Interviewer: The target is a polymer-forming cytoskeletal protein from Tahibacter, possibly one domain of it, and the binder is a nanobody.

Target: MFNSKKSPAQEPLGSPTVIARGTTIRGDLTFSGAMFLEGRIEGTVRAEGDDASFTQTSQGVVHGEIQAPSIVLNGEVHGDVHASERLQLGEGARVEGNIFYKVLQMDAGARVNGKMVHQTEAPKRLTAPGVNTSAAAAEPA

Starting binder: EVQLVESGGGLVQAGESLRLSCAASGSTSIISWAGWYRQPPGKQREGVAAIFLPGSTRYAESVKGRFAISKANAKNTVYLQMNSLRPEDTAVYYCKVLNLLGLYWGQGTQVTVSS

The predicted pose of the binder on its target:
Amino acid sequence: MFNSKKSPAQEPLGSPTVIARGTTIRGDLTFSGAMFLEGRIEGTVRAEGDDASFTQTSQGVVHGEIQAPSIVLNGEVHGDVHASERLQLGEGARVEGNIFYKVLQMDAGARVNGKMVHQTEAPKRLTAPGVNTSAAAAEPA
Amino acid sequence: EVQLVESGGGLVQAGESLRLSCAASGSTSIISWAGWYRQPPGKQREGVAAIFLPGSTRYAESVKGRFAISKANAKNTVYLQMNSLRPEDTAVYYCKVLNLLGLYWGQGTQVTVSS
Repeated sequence: MFNSKKSPAQEPLGSPTVIARGTTIRGDLTFSGAMFLEGRIEGTVRAEGDDASFTQTSQGVVHGEIQAPSIVLNGEVHGDVHASERLQLGEGARVEGNIFYKVLQMDAGARVNGKMVHQTEAPKRLTAPGVNTSAAAAEPA
Repeated sequence: EVQLVESGGGLVQAGESLRLSCAASGSTSIISWAGWYRQPPGKQREGVAAIFLPGSTRYAESVKGRFAISKANAKNTVYLQMNSLRPEDTAVYYCKVLNLLGLYWGQGTQVTVSS
């Protein structure tokens, strides 16, 4: 029998998940709400929920793919980026891979070595290793 | 460097309204997430409201139906409309904003609700 979490500092409002500098995650991860990356991810990052966002600082590094409705990058990405709604690349962004987006904002200094693919409809489901797409329970409105 | 400029706090009587603002200056980056928090006298900071892209919101039960969080993307500003204020809403209110440059806290603005 396993009790649910003890969380004296947990915030029920969906405060950003922070992957701090010095942390490396190897493997695929799924998140909802807002995620903020200062550390390193080696694997696929997949958001659940229409309001999810992934934000990467200049310190953050991703080796693998990123899939989320809103993606804001300011560091290194080695792999493809699938932003089903909006992609912003800050001046520190360095992407080695293809970017897929409906709306792109690219600040001066950002670099992409790969294809820039504009999409006008919902992206087709992508086959990603080990990632389930079940969202948390219902989205009320 | 991003600076959060909070405004709109002050002293009001119970039942009145206030609107807090939190402007993220120094960046044109989209606000990926924002929240309002408060610290009542002698208590720990607690979450009040949050707004996500593209605009869904969440609220603490104690303020649901009375407070409304919103944002104006063109102004990089987050708002908290506080209606039907009560003395227990007295606190220092803080905004917290996530964008491409980082996760930032405001300096806080005092809200005092007298009976």

Where do they meet?

Designer: On a set of target strands and neighboring loops. Numbering each chain sequentially, binder Trp33 lies against target Ser15, Pro16 and Ala34, and binder Leu98 against target Pro16, Phe36 and Thr55. All structures and outcomes here are computed predictions, not measurements.

Interviewer: With Ser29Ala/Pro54Asn, would the binder hold on more firmly?

Designer: Yes, a firmer hold is predicted, making this the running best. In CDR1, Ala29 gives up a marginal touch on target Gln88. In CDR2, Asn54 keeps proline's contact with target Asp51 and adds a hydrogen bond to the target's Asp50 backbone, which proline cannot donate. Either edit could be responsible.

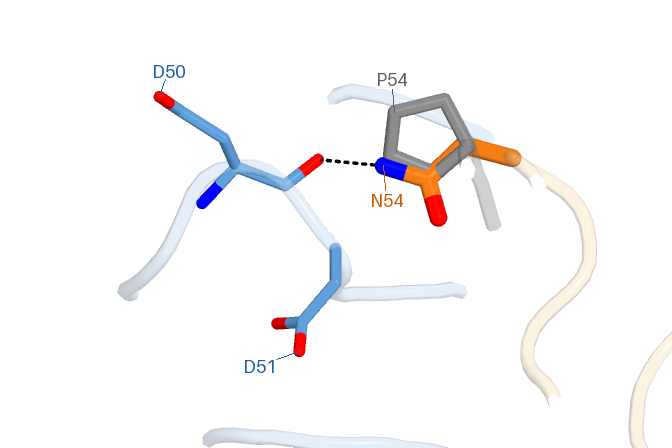
Pro54Asn beside target Asp50 and Asp51, with the old side chain gray, the new orange and target residues blue. Each close-up shows one of several predicted models, with close polar atoms joined by dashes; some don't hold up in repeat predictions, and the text doesn't count them.

Interviewer: Is Phe52Leu/Leu53Gln/Leu101Val deleterious to binding?

Designer: Yes, severely, in the prediction. The smaller Leu52 loses target Gly33, and Gln53 trades packing against target Ser70 for a hydrogen bond. In CDR3, Val101 only grazes the target, while Lys96 loses its hydrogen bond to target Ser15.

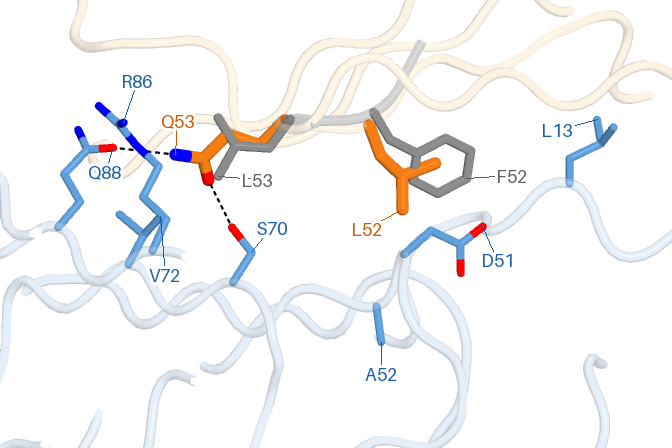
Phe52Leu/Leu53Gln near target Asp51 and Ser70.

Interviewer: Is Phe52Leu/Leu100Ala/Leu101Ser expected to increase affinity?

Designer: No; a large decrease is expected. Leu52 again misses target Gly33, Ala100 no longer reaches target Val72, and Ser101 stays peripheral. Stripping nonpolar surface from two loops may be the cost.

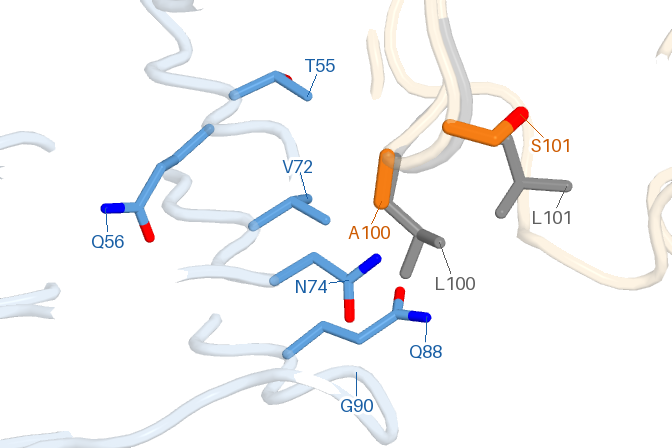
Leu100Ala/Leu101Ser near target Val72 and Asn74.

Interviewer: Would Phe52Leu/Leu53Ile/Asn54Ile give a firmer hold?

Designer: Yes, as modelled, and it becomes the running best. Here Leu52 keeps both target Gly33 and Asp51, while Ile53 adds target Ser53 to its Ser70 contact. Ile54 gives up the backbone hydrogen bond, but binder Ser56 gains one to target Asp51. Leucine's fit at 52 apparently depends on its neighbors.

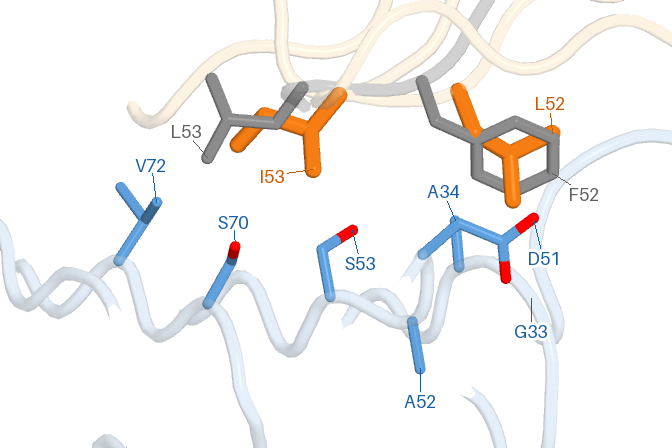
Phe52Leu/Leu53Ile near target Gly33, Asp51, Ser53 and Ser70.

Interviewer: Is Ser32Asp/Leu52Arg deleterious?

Designer: Yes, it is predicted to be strongly so. Asp32 preserves the hydrogen bond to target Thr55, and Arg52 adds a salt bridge to target Asp51, but binder Ile53 loses both its contacts. The bridge may not repay that loss and the cost of pulling charges out of water.

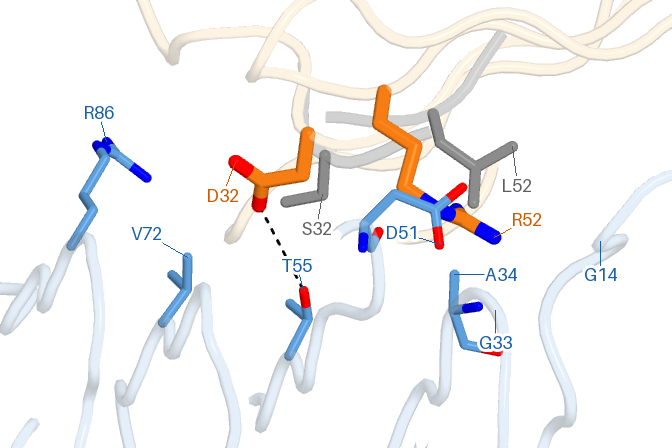
Ser32Asp/Leu52Arg near target Thr55 and Asp51.

Interviewer: Should we expect higher affinity from Ser56Leu/Leu98Phe?

Designer: No; a steep drop is expected. No reliable bound arrangement emerges, so the cause is uncertain. Leucine cannot make serine's hydrogen bond to target Asp51, and phenylalanine might crowd target Pro16, Phe36 and Thr55.

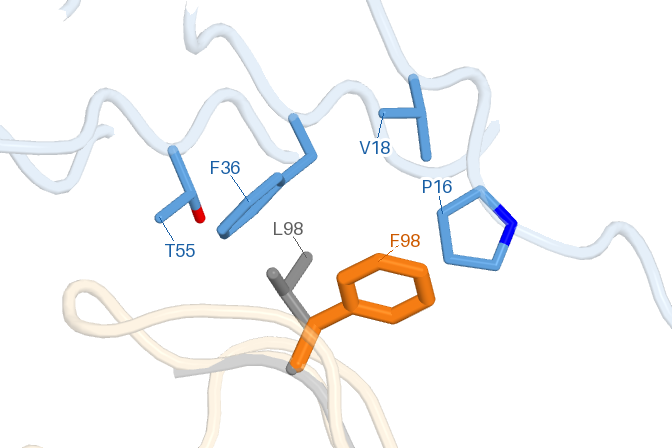
Leu98Phe near target Pro16, Phe36 and Thr55.

Interviewer: Would the binder grip more firmly with Leu52Val/Leu103Met?

Designer: No, far less firmly, by prediction. Met103 in CDR3 reaches target Val18 as well as Phe36, but the shorter Val52 loses target Gly33. Binder Ile53 and Leu98 also lose target Ser70 and Thr55, respectively, suggesting a looser fit overall.

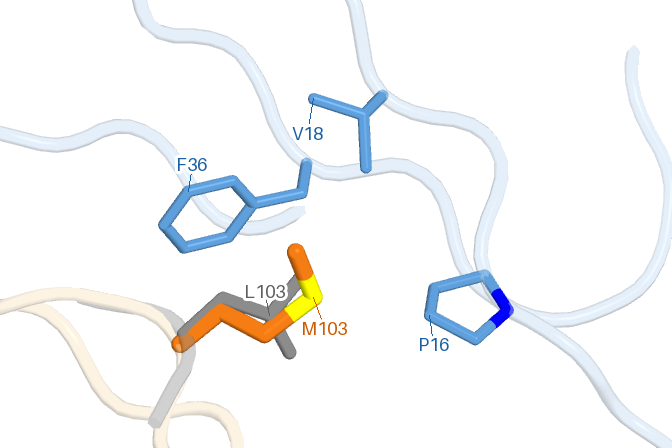
Leu103Met near target Val18 and Phe36.

Interviewer: Does Ile30Glu/Ile53Tyr harm binding?

Designer: Yes, predicted binding weakens. Glu30 turns a faint contact with target Arg86 into a salt bridge, and Tyr53 hydrogen-bonds to that arginine while leaving target Ser53. Such polar pairs compete with water and may yield little.

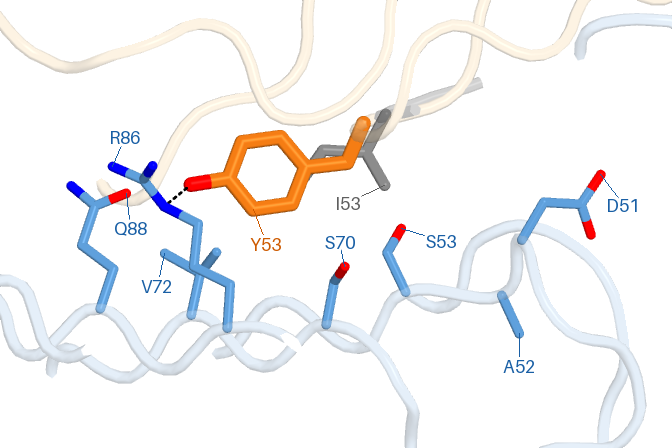
Ile53Tyr near target Ser53, Ser70 and Arg86.

Interviewer: Is Ser32Asp/Ile53Ser expected to raise affinity?

Designer: No; a decrease is expected. Asp32 loses the hydrogen bond to target Thr55 and rests against target Val72, a poor partner for a charge. The binder's new Ser53 hydrogen-bonds to target Ser70 but forfeits isoleucine's packing.

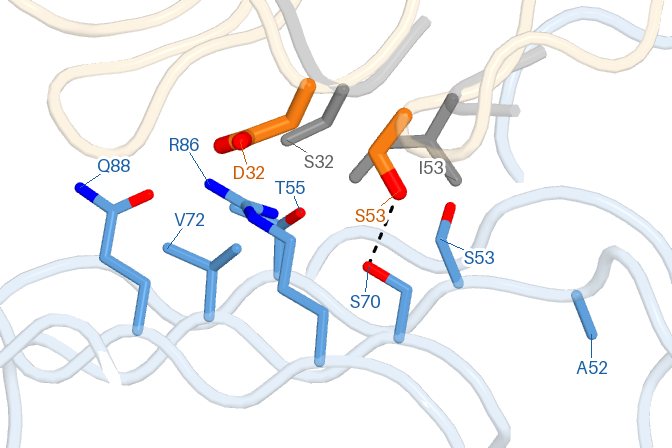
Ser32Asp/Ile53Ser near target Thr55, Ser70 and Val72.

Interviewer: Would Ile54Ser/Leu100Ile tighten the hold?

Designer: No, the computed hold is weaker. Ser54 replaces packing with a hydrogen bond to target Asp51, and Ile100 adds target Leu73 and Gln88. Binder Leu52, however, loses target Gly33, which may outweigh those gains.

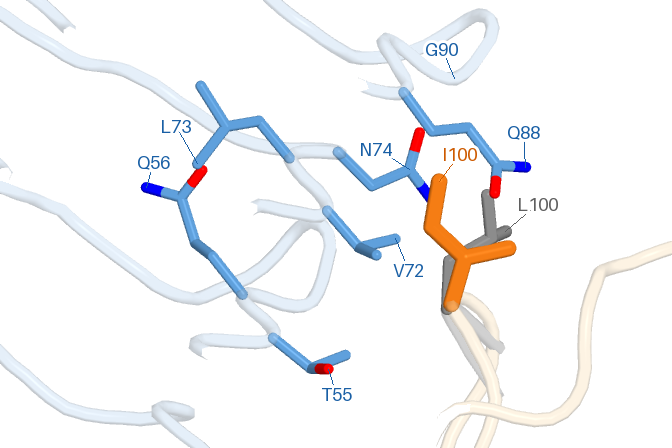
Leu100Ile near target Val72, Leu73, Asn74 and Gln88.

Interviewer: Is Ala29Thr/Leu101Tyr deleterious?

Designer: No; it is predicted to be advantageous, and this step gives the new running best. Thr29 hydrogen-bonds to target Gln88, which alanine's side chain cannot do. Tyr101, like leucine, only brushes the target. Elsewhere, binder Arg58 gains target Leu13, and binder Ser56 loses packing against target Asp51. Neither edit can be credited alone.

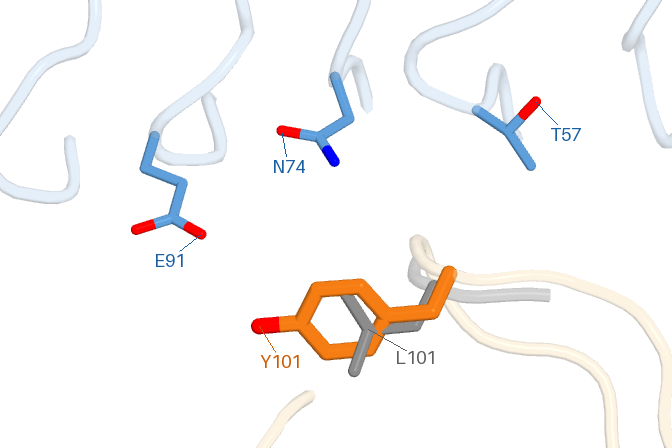
Leu101Tyr near target Thr57, Asn74 and Glu91.

Interviewer: Is an affinity gain expected from Ile53Arg/Ser56Ala?

Designer: No; a large loss is expected. Arg53 hydrogen-bonds to target Ser70 and Gln88 but sits close to target Arg86, probably repelling it. Ala56 cannot keep the hydrogen bond to target Asp51, and binder Thr29 loses its own to target Gln88.

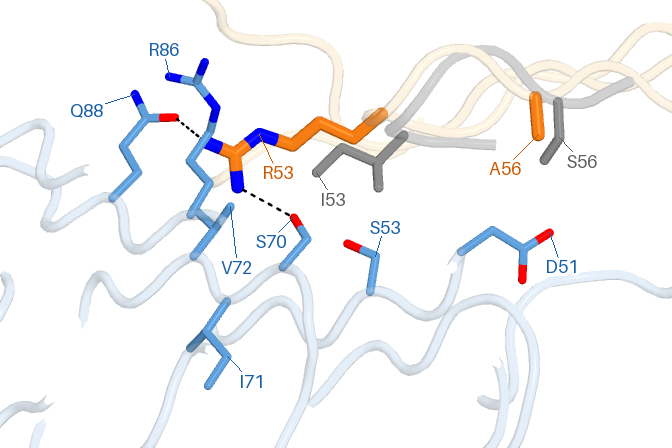
Ile53Arg/Ser56Ala near target Asp51, Ser70, Arg86 and Gln88.

Interviewer: With Trp33Glu/Leu100Met, would the hold be firmer?

Designer: No, much weaker in the model, and the binder sits differently. Tryptophan's contacts with target Gly14, Ser15, Pro16 and Ala34 give way to glutamate's hydrogen bonds with target Ser58. Binder residue 100 moves from target Asn74 to Ala34 and Phe36. Losing the broad ring plausibly removes an anchor.

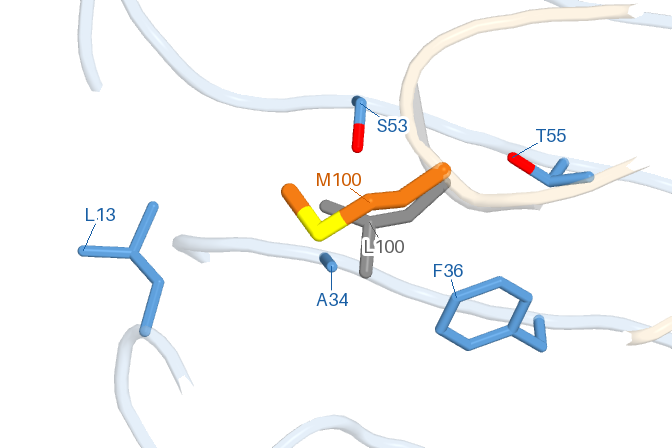
Leu100Met near target Ala34 and Phe36, with the old binder laid onto the new pose.

Interviewer: Is Ser32Leu/Leu52Thr harmful to binding?

Designer: Yes, very harmful by prediction, with no dependable placement of the binder. Leu32 lacks the hydroxyl that bonded to target Thr55, and Thr52 may be too short to span target Gly33 and Asp51, but that is inference.

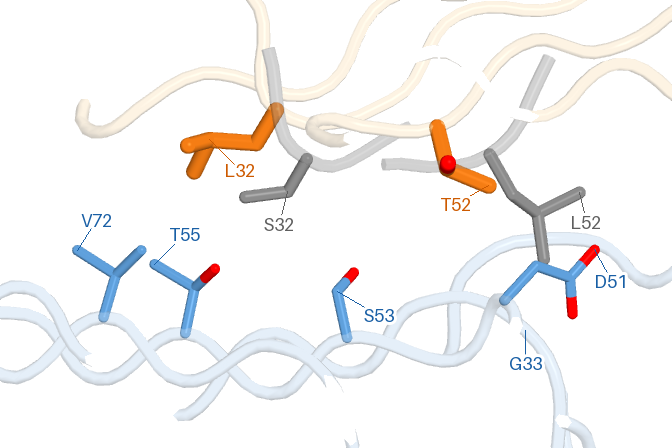
Ser32Leu/Leu52Thr near target Gly33, Asp51 and Thr55.

Interviewer: Is Lys96Ile/Leu100Tyr expected to increase affinity?

Designer: No; a decrease is expected. Tyr100 reaches beyond target Asn74 to Val72 and Gly90, and hydrogen-bonds to target Asp107. But Ile96 abandons the salt bridge with target Glu11, and binder Thr29 and Leu98 lose contacts, which together may cost more.

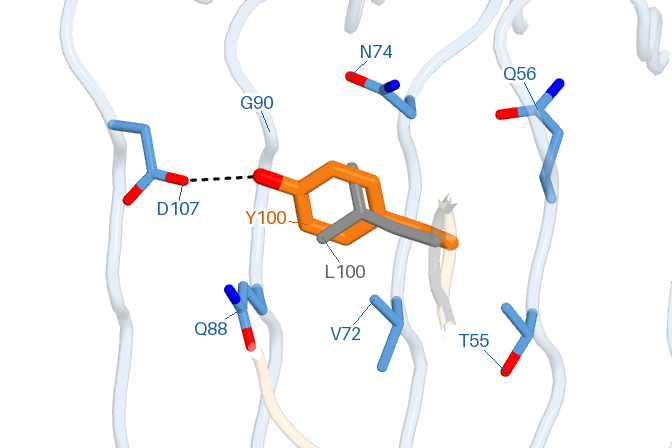
Leu100Tyr near target Val72, Asn74, Gly90 and Asp107.

Interviewer: Would Asn99Thr/Tyr101Pro make the binder hold more firmly?

Designer: No, the predicted hold is far weaker. Both original residues hardly meet the target, so their contacts don't explain it. Proline may distort CDR3, and binder Thr29, Ile30 and Ile53 all lose contacts.

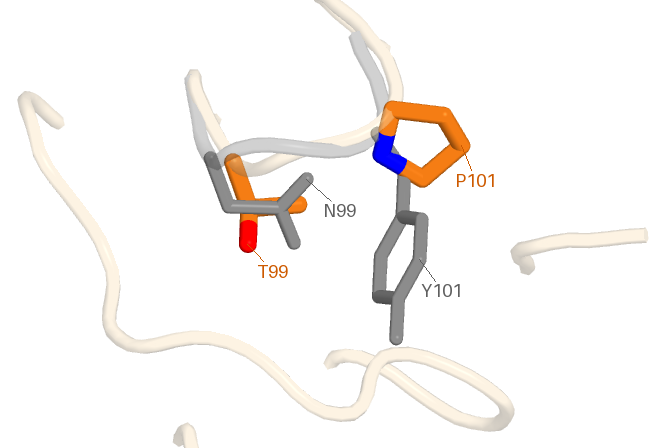
Asn99Thr/Tyr101Pro, with the old binder laid onto the new pose.

Interviewer: Which design is best overall?

Designer: The one carrying Ser29Thr/Phe52Leu/Leu53Ile/Pro54Ile/Leu101Tyr relative to the start. Its predicted binding is far better, and its interface is confidently modelled.

Its sequence: EVQLVESGGGLVQAGESLRLSCAASGSTTIISWAGWYRQPPGKQREGVAAILIIGSTRYAESVKGRFAISKANAKNTVYLQMNSLRPEDTAVYYCKVLNLYGLYWGQGTQVTVSS

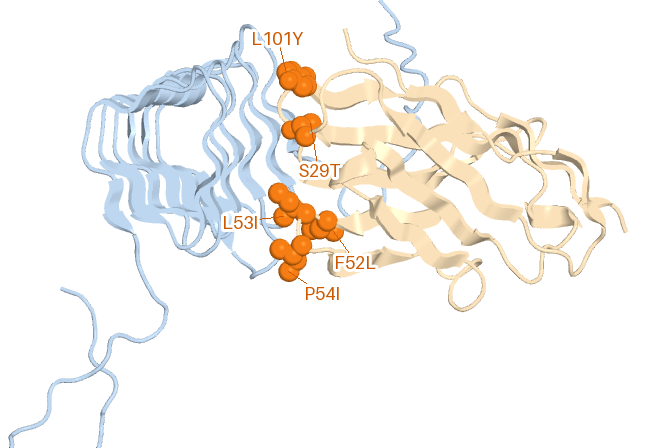
The final complex, target pale blue and binder pale orange, with side chains that differ from the start as orange spheres.

Interviewer: What does this target want from a binder?

Designer: Edits came in groups, so individual roles are inferred. The predictions favor a nonpolar center, with binder Trp33 and Leu98 around target Pro16, and binder Leu103 on target Phe36. They favor medium aliphatic side chains nearby: Leu52 reaching target Gly33, Ile53 on target Ser53 and Ser70, Ile54 on target Asp51, and Leu100 on target Asn74.

Around these, they favor small hydroxyl groups, with binder Thr29, Ser32 and Ser56 bonding to target Gln88, Thr55 and Asp51, respectively, plus binder Lys96 paired with target Glu11. They disfavor combinations that put new charges at binder positions 30, 32, 33, 52 or 53, shorten Leu52, enlarge Leu98 or place proline at 101, even where a new salt bridge appears.